# Side-chain replacements in a minibinder against a Microbacterium cupin

A strand methionine, offering a flexible nonpolar side chain amid several arginines and lysines, marked the site studied on a cupin type-2 domain-containing protein from an unclassified Microbacterium. The binder was a 79-residue miniprotein. Every effect below was judged from computed structures, and neither the structures nor the outcomes were confirmed by experiment.

Target sequence, possibly a single domain of the protein: MTTDSSRLIAAGTRDLEEQNPFREGRIAPAKAMDGPGFKLRHLAFDAGVVMREHSAPVPLLLHVASGRVLLRIDDAEHELLPGAVFYIAPKVPHEVEASEPSRLLLTLIG

Starting binder: MMTEEERREQRRLMRKLRRLIRRMKRIGDKTEEQKEEKKEIKQDIIYILLLLDDVQDFGPMGKPDKLYIKFKDGEIEIV

The predicted pose of the binder on its target:
Amino acid sequence: MTTDSSRLIAAGTRDLEEQNPFREGRIAPAKAMDGPGFKLRHLAFDAGVVMREHSAPVPLLLHVASGRVLLRIDDAEHELLPGAVFYIAPKVPHEVEASEPSRLLLTLIG
Amino acid sequence: MMTEEERREQRRLMRKLRRLIRRMKRIGDKTEEQKEEKKEIKQDIIYILLLLDDVQDFGPMGKPDKLYIKFKDGEIEIV
């Protein structure tokens, strides 16, 4: 389909908000981009919503674009604020809780 | 705009999701082995939800112990 050498996915958080509105009491996933060797996903968490324990079969980078989340992984808890970047190895179980409305960008590698 | 290959992959993912849901419904929740198998299937379902284009939202997860998945054309509840 696309032959683009580059693509603007979102210029800032206002674009993210327009592209993927929050859904009450839910997690709203959106495909930001599928590219060579990666998949970028945008998750919009309503306040208090928990993405219960799961894992991915590929390495991933978790970026917090807005809000505040608690990442529970390896028997530890991390508070992640906007600008945070967190690496998770394949098959490592983790859980994400949004303490306020939050937007995550997940890069699934491979 | 999705390519033909991407559309085929989406169909394969949806079929896998449906198979996992059917298996979840067949498994009881009386033994520890059954509960563990359902937990593993739910983890696999969550990953697929990140890959499917037609998912609008999902949750709540945990309490009650149910998962709701809303698609563009309908909704599925998993117990």

At the start, the binder's second helix lay against target Met51, His54 and their surroundings, while its first strand ran beside target Ile27. A script chose the replacements, always in the binder. Each variant was made from and compared with the best design so far, called the template.

## 1. Gln56→Asn, Met61→Leu, Lys63→His

Gln56→Asn, Met61→Leu and Lys63→His together gave a poorer predicted binder. Asn56 made a backbone hydrogen bond with target Arg23, which Gln56 had only grazed. Leu61 settled against target Gly25, Gly48 and Val49, whereas Met61 had lacked a steady partner, and His63 lost the lysine's faint contact with target Arg52. These mostly added contacts did not explain the decline, and the starting design remained the template.

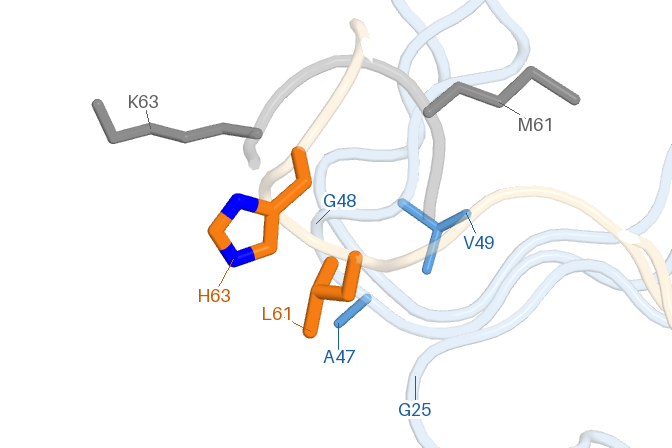
Met61→Leu and Lys63→His with target Gly25, Gly48 and Val49, showing old side chains in gray, new ones in orange and target residues in blue. Here and below, any dashes link polar atoms that lie close in one sampled model; the text goes by what most predictions agree on, which may be fewer bonds.

## 2. Gln43→Ile, Ile46→Phe, Tyr68→Leu

The combination of Gln43→Ile, Ile46→Phe and Tyr68→Leu was strongly disfavored by the calculation, which found no reliable placement for the binder. In the template, Gln43 had rested on target Glu53 and His54, Ile46 on target Met51 and His54, and Tyr68 on target Arg26. Lost polarity at 43, crowding at 46 or a missing ring at 68 could each have contributed. None was kept.

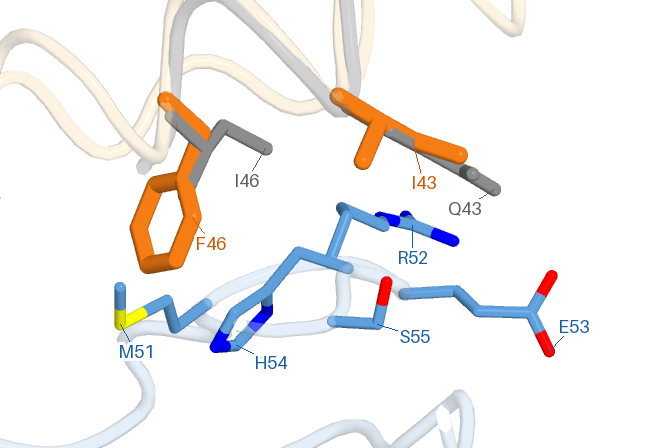
Ile46→Phe and Gln43→Ile with target Met51, Glu53 and His54.

## 3. Phe58→Asp

Phe58→Asp was predicted to be very harmful, leaving the binder's position uncertain. Phe58 had joined target Ile27 through a backbone-to-backbone hydrogen bond while its ring lay against target Ile27, Pro29 and Met51. Aspartate could in principle make the same backbone bond, so the likely cause was a short, charged side chain facing a nonpolar patch. Phe58 stayed.

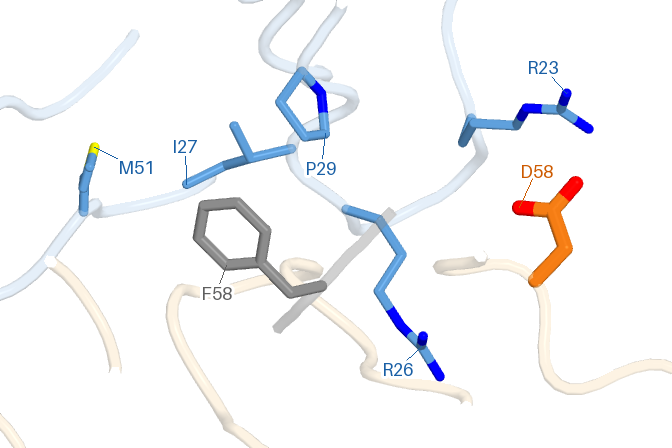
Phe58→Asp with target Ile27, Pro29 and Met51.

## 4. Gln43→Glu, Asp57→Glu, Pro60→Glu

Gln43→Glu, Asp57→Glu and Pro60→Glu were jointly favored by the calculation. Glu43 kept the contact with target His54, left target Glu53 and formed a hydrogen bond to target Ser55. Asp57 had made a salt bridge with target Arg26, and the longer Glu57 paired with Arg23 as well, although it no longer touched target Ala28. Where Pro60 had no steady partner, Glu60 leaned on target Arg52 and hydrogen-bonded to its backbone. Binder Ile46 lost its packing against target Met51.

Acidic side chains plausibly suited this arginine-rich surface, but the gain could not be assigned to one replacement. All three entered the template.

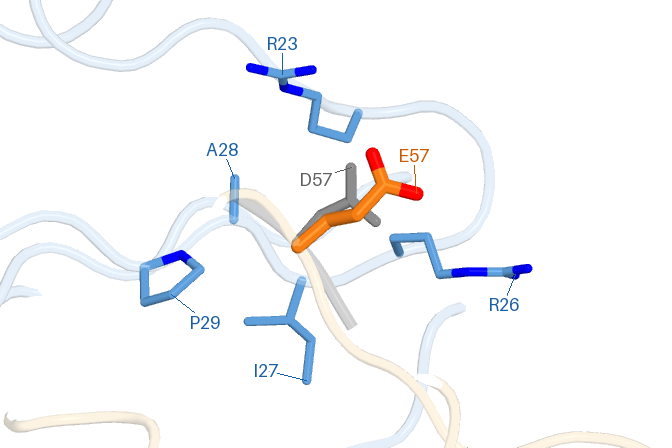
Asp57→Glu with target Arg23, Arg26 and Ala28.

## 5. Leu49→Asp

Leu49→Asp produced a much poorer predicted binder with no dependable docking arrangement. Leu49 had only brushed target Pro29, too little to explain so large an effect. The leucine may have supported the binder's own fold, or aspartate, a weak helix former, may have unsettled the second helix. The replacement was discarded.

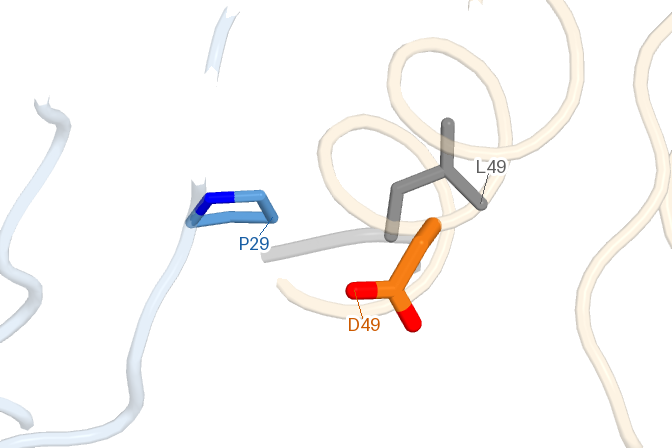
Leu49→Asp with target Pro29.

## 6. Lys39→Tyr, Glu57→Gln, Glu60→Arg

The calculation heavily disfavored Lys39→Tyr, Glu57→Gln and Glu60→Arg as a set, and could not place the binder with confidence. Binder Lys39 had formed a salt bridge with target Glu53, and Glu57 with target Arg23 and Arg26; neutral side chains could not preserve these. Arg60 also put a positive charge where the template met target Arg52. Poorer charge matching was a reasonable inference, and the template was unchanged.

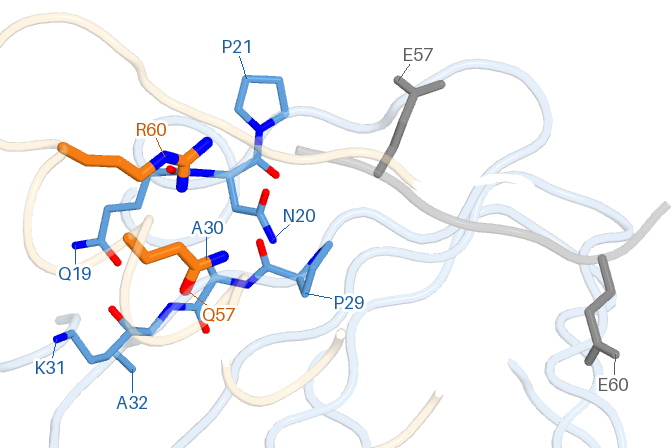
Glu57→Gln and Glu60→Arg with target Gln19, Asn20, Pro21, Pro29 and Lys31.

## 7. Leu50→Phe, Val55→Thr, Asp65→Asn

Leu50→Phe, Val55→Thr and Asp65→Asn were together predicted to be severely harmful, and no trustworthy complex emerged. Leu50 had touched target Leu43 and made a backbone hydrogen bond with target Arg41, Val55 had covered target Pro29, and Asp65 had paired with target Arg52. The variant added bulk at the first position, polarity at the second and neutrality at the third. Any of these might have been costly, and all were dropped.

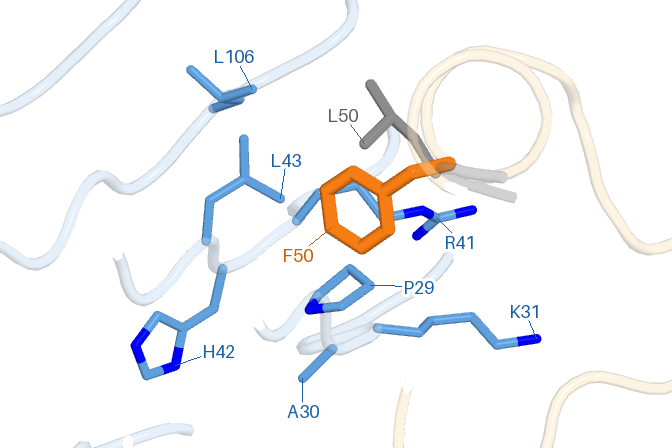
Leu50→Phe with target Arg41, Leu43 and Leu106.

## 8. Tyr47→Met

Tyr47→Met was predicted to be harmless, with no clear benefit. Methionine lay against target Ala56, Pro57 and Leu108 just as tyrosine had. Elsewhere, binder Ile46 regained target Met51 and binder Gln56 packed against target Arg23. The aromatic ring therefore seemed dispensable, but the template kept Tyr47 for the next variant.

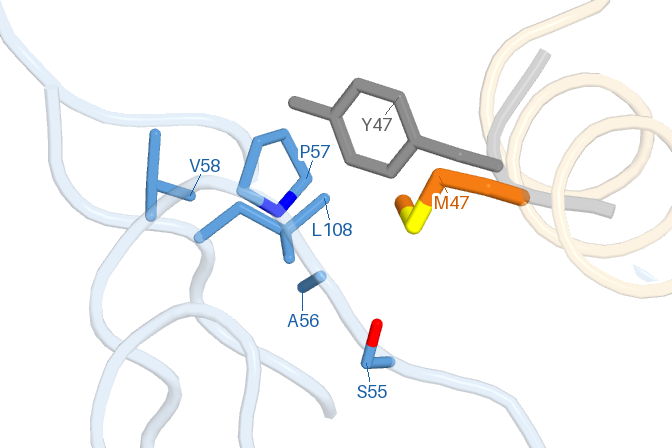
Tyr47→Met with target Ala56, Pro57 and Leu108.

## 9. Tyr47→Asn

Tyr47→Asn yielded a better predicted binder. Asparagine gave up the packing against target Ala56, Pro57 and Leu108 and instead hydrogen-bonded to the backbone of target Ser55, against which binder Glu43 now also packed. Binder Glu6 gained a hydrogen bond to the backbone of target Met1 but came near the like-charged target Asp34, and Glu57 lost its salt bridge with target Arg26.

Since tyrosine and methionine had performed alike, this target loop apparently rewarded a short polar partner for its backbone more than nonpolar cover. Asn47 was carried forward.

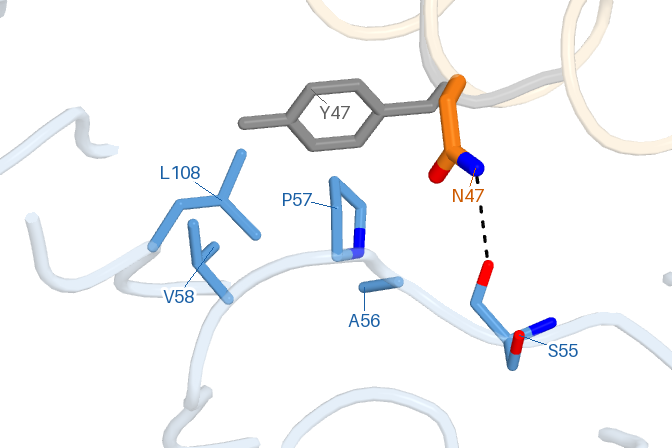
Tyr47→Asn with target Ser55, Ala56, Pro57 and Leu108.

## 10. Gln56→Glu, Glu57→Asp, Met61→Gly

Gln56→Glu, Glu57→Asp and Met61→Gly in combination were disfavored by the calculation, and the binder docked differently. Glu56 exchanged packing against target Arg23 for a backbone hydrogen bond with target Lys31. Asp57 left target Arg23 and Arg26 and merely skimmed Lys31, while Gly61 came lightly against target Arg23. With the whole arrangement shifted, no single replacement could be blamed, and the template stood.

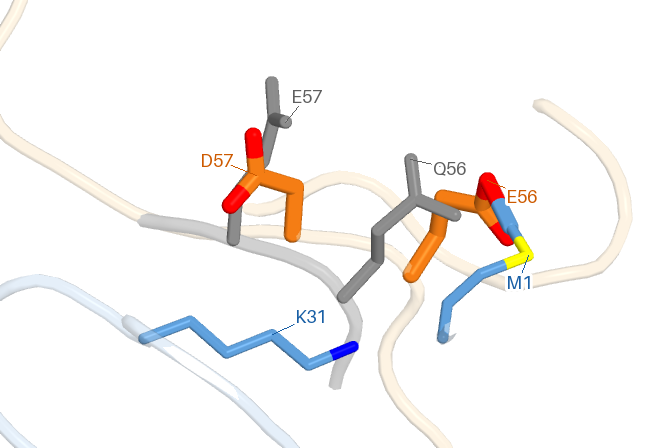
Glu57→Asp and Gln56→Glu with target Met1 and Lys31.

## 11. Leu49→Ala, Gln56→Arg, Tyr68→Trp

Leu49→Ala, Gln56→Arg and Tyr68→Trp made a far poorer predicted binder, whose placement was unresolved. Arg56 introduced a positive charge where glutamine had lain against target Arg23, and Trp68 enlarged the ring that had met target Arg26. Ala49 shortened a leucine that had scarcely reached target Pro29. Repulsion, crowding and weaker internal packing were all possible, and the variant was set aside.

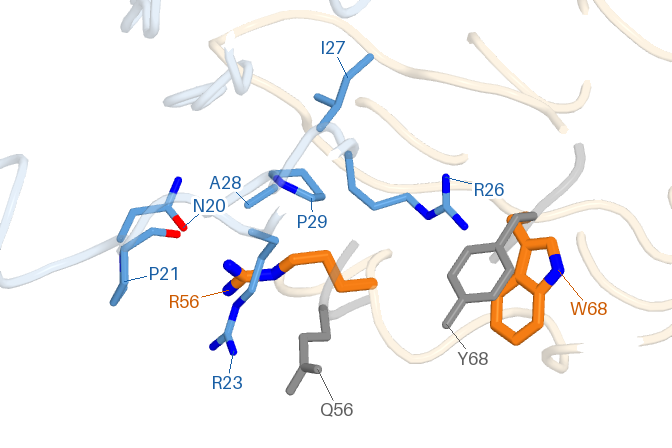
Gln56→Arg and Tyr68→Trp with target Arg23, Arg26 and Ile27.

## 12. Leu51→Phe

Leu51→Phe was predicted to be markedly harmful. The ring preserved the leucine's packing against target Lys39 and additionally reached target Leu108. However, binder Glu43, on the same helix, lost both its hydrogen bond and its packing with target Ser55 and sat near the negatively charged target Glu53. The larger side chain may have nudged the helix, gaining one contact at the expense of more useful ones. Leu51 was retained.

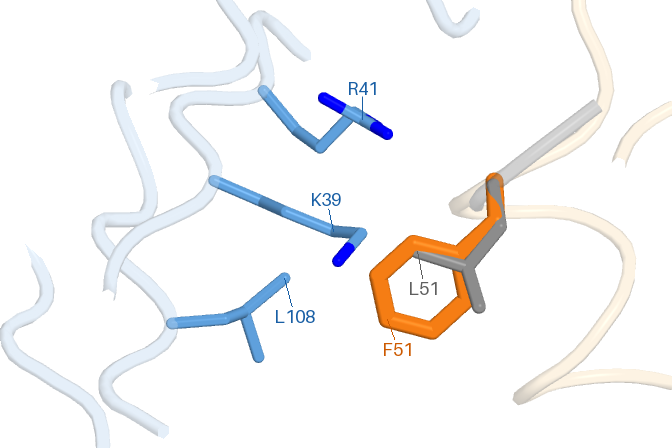
Leu51→Phe with target Lys39, Arg41 and Leu108.

## 13. Met61→Gly

The calculation favored Met61→Gly on its own. The methionine had held no steady target contact, and glycine only grazed target Arg52, while binder Glu60 lost a backbone hydrogen bond with target Arg26. These contacts did not account for the gain. Glycine may have let the loop adopt a more comfortable backbone shape next to Glu60. This variant became the template.

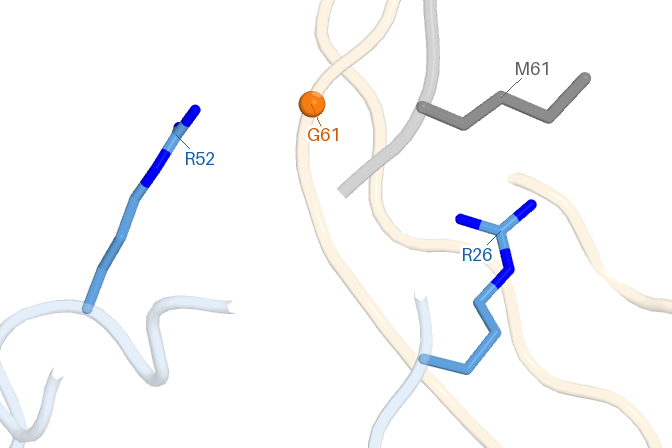
Met61→Gly with target Arg26 and Arg52.

## 14. Leu49→Ser, Leu51→Val, Asp53→Ile

Leu49→Ser, Leu51→Val and Asp53→Ile were predicted to do great harm together, and the binder took up another orientation. Ser49 had no lasting target contact, and Val51 moved from target Lys39 to target Ala56 and Pro57. Ile53 lost the aspartate's salt bridge with target Lys31, instead lying against target Lys39, Val58, Leu108 and Gly110, with a backbone hydrogen bond to that Lys39. The new packing apparently could not make up for the original arrangement, and nothing was adopted.

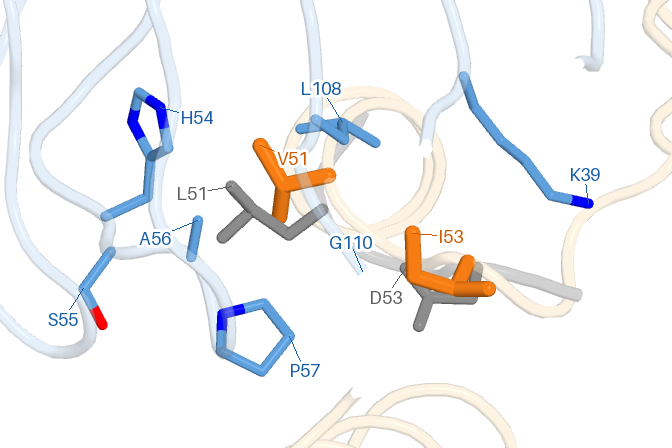
Asp53→Ile and Leu51→Val with target Lys39, Ala56, Pro57 and Leu108.

## 15. Phe58→Tyr

Phe58→Tyr gave a poorer predicted binder. Tyrosine maintained the backbone pairing with target Ile27 and the packing against target Ile27 and Pro29, but lost target Met51. The added hydroxyl probably fitted badly in this nonpolar patch, a milder version of the mismatch inferred for aspartate. The template kept phenylalanine.

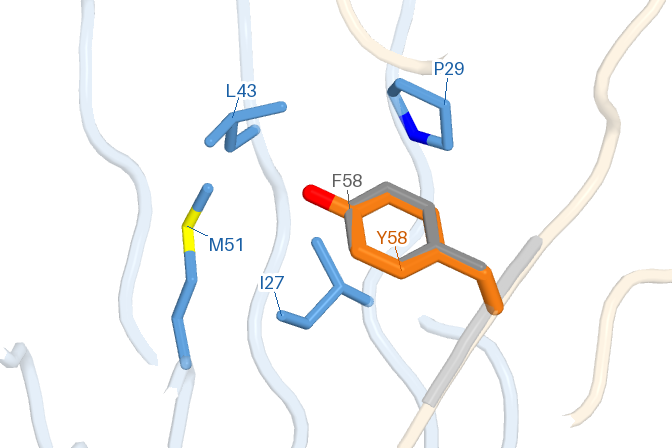
Phe58→Tyr with target Ile27, Pro29 and Met51.

## 16. Glu57→Asp

Glu57→Asp was predicted to be essentially neutral. Aspartate lay against target Arg23 and Arg26 as glutamate had, and added a contact with target Ala28 and a salt bridge with Arg26. Either acid thus seemed adequate, and Glu57 stayed. In hindsight, the decline in variant 10 probably came from Gln56→Glu or from the combination, since neither of its other replacements was harmful alone.

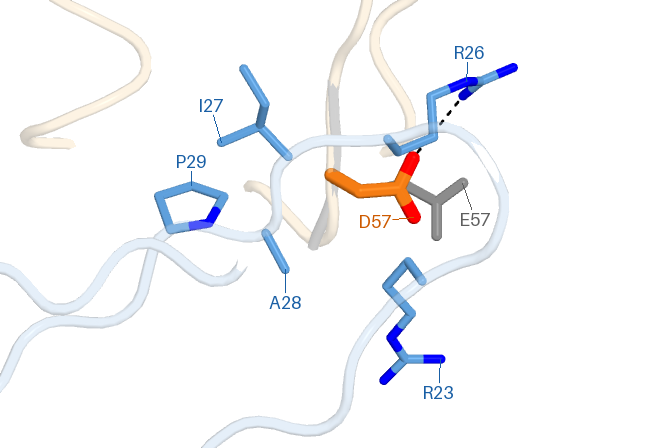
Glu57→Asp with target Arg23, Arg26 and Ala28.

## 17. Glu57→His

Glu57→His was sharply disfavored by the calculation, with no credible bound position. Glutamate had lain against target Arg23 and Arg26, and histidine offered them a bulkier ring with no negative charge. Given that both acids were accepted, charge probably mattered here even without a steady salt bridge, although shape may also have contributed. The replacement was not kept.

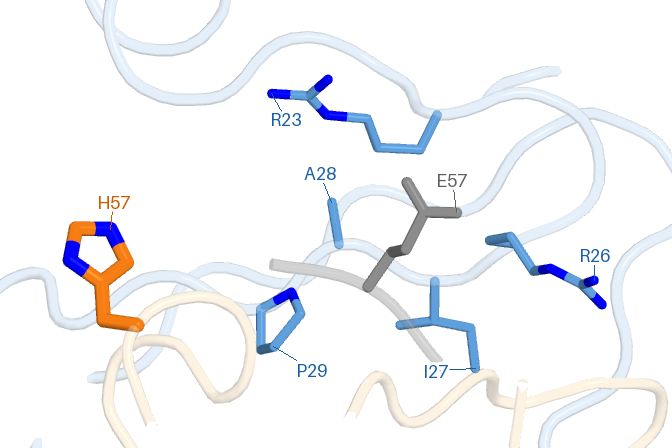
Glu57→His with target Arg23 and Arg26.

## The resulting design and what the target wants

The best design was variant 13, carrying Gln43→Glu, Tyr47→Asn, Asp57→Glu, Pro60→Glu and Met61→Gly. It was a far better predicted binder than the start, and its interface was modelled with confidence.

Final binder: MMTEEERREQRRLMRKLRRLIRRMKRIGDKTEEQKEEKKEIKEDIINILLLLDDVQEFGEGGKPDKLYIKFKDGEIEIV

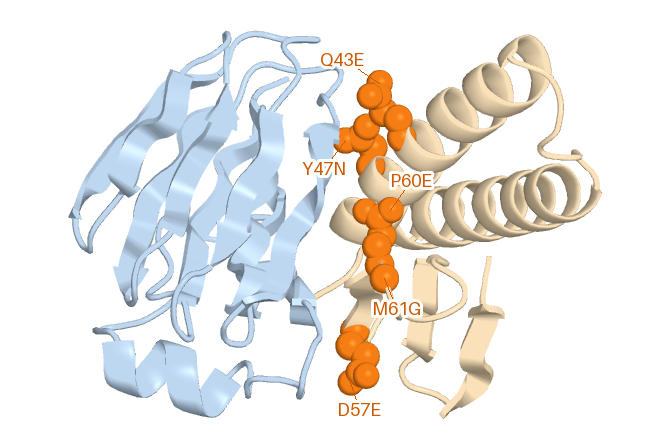
The whole final complex, with the target in pale blue, the binder in pale orange and side chains that differ from the start as orange spheres.

The predictions favored a nonpolar center bordered by acidic and polar groups. Binder Phe58 paired its backbone with target Ile27 and covered target Pro29 and Met51, outperforming both tyrosine and aspartate. Binder Leu50 met target Leu43 and Met51, Val55 met target Pro29 and Ile46 met target His54, although none of these three was tested alone.

Around that center, the calculations preferred an acid at binder position 57, beside target Arg23 and Arg26. Binder Glu60 and Asp65 formed salt bridges with target Arg52, and binder Asp53 with target Lys31, but their support came only from grouped replacements. At target Ser55, the favored design offered hydrogen bonds from Glu43 and Asn47, and it placed glycine at loop position 61.

The predictions argued against polar groups at binder position 58, histidine at 57, phenylalanine at 51 and aspartate in place of Leu49. They also disfavored the combinations that removed acids facing the target's basic residues, and extra nonpolar contact brought no predicted benefit where it came with a shifted binder or lost polar contacts.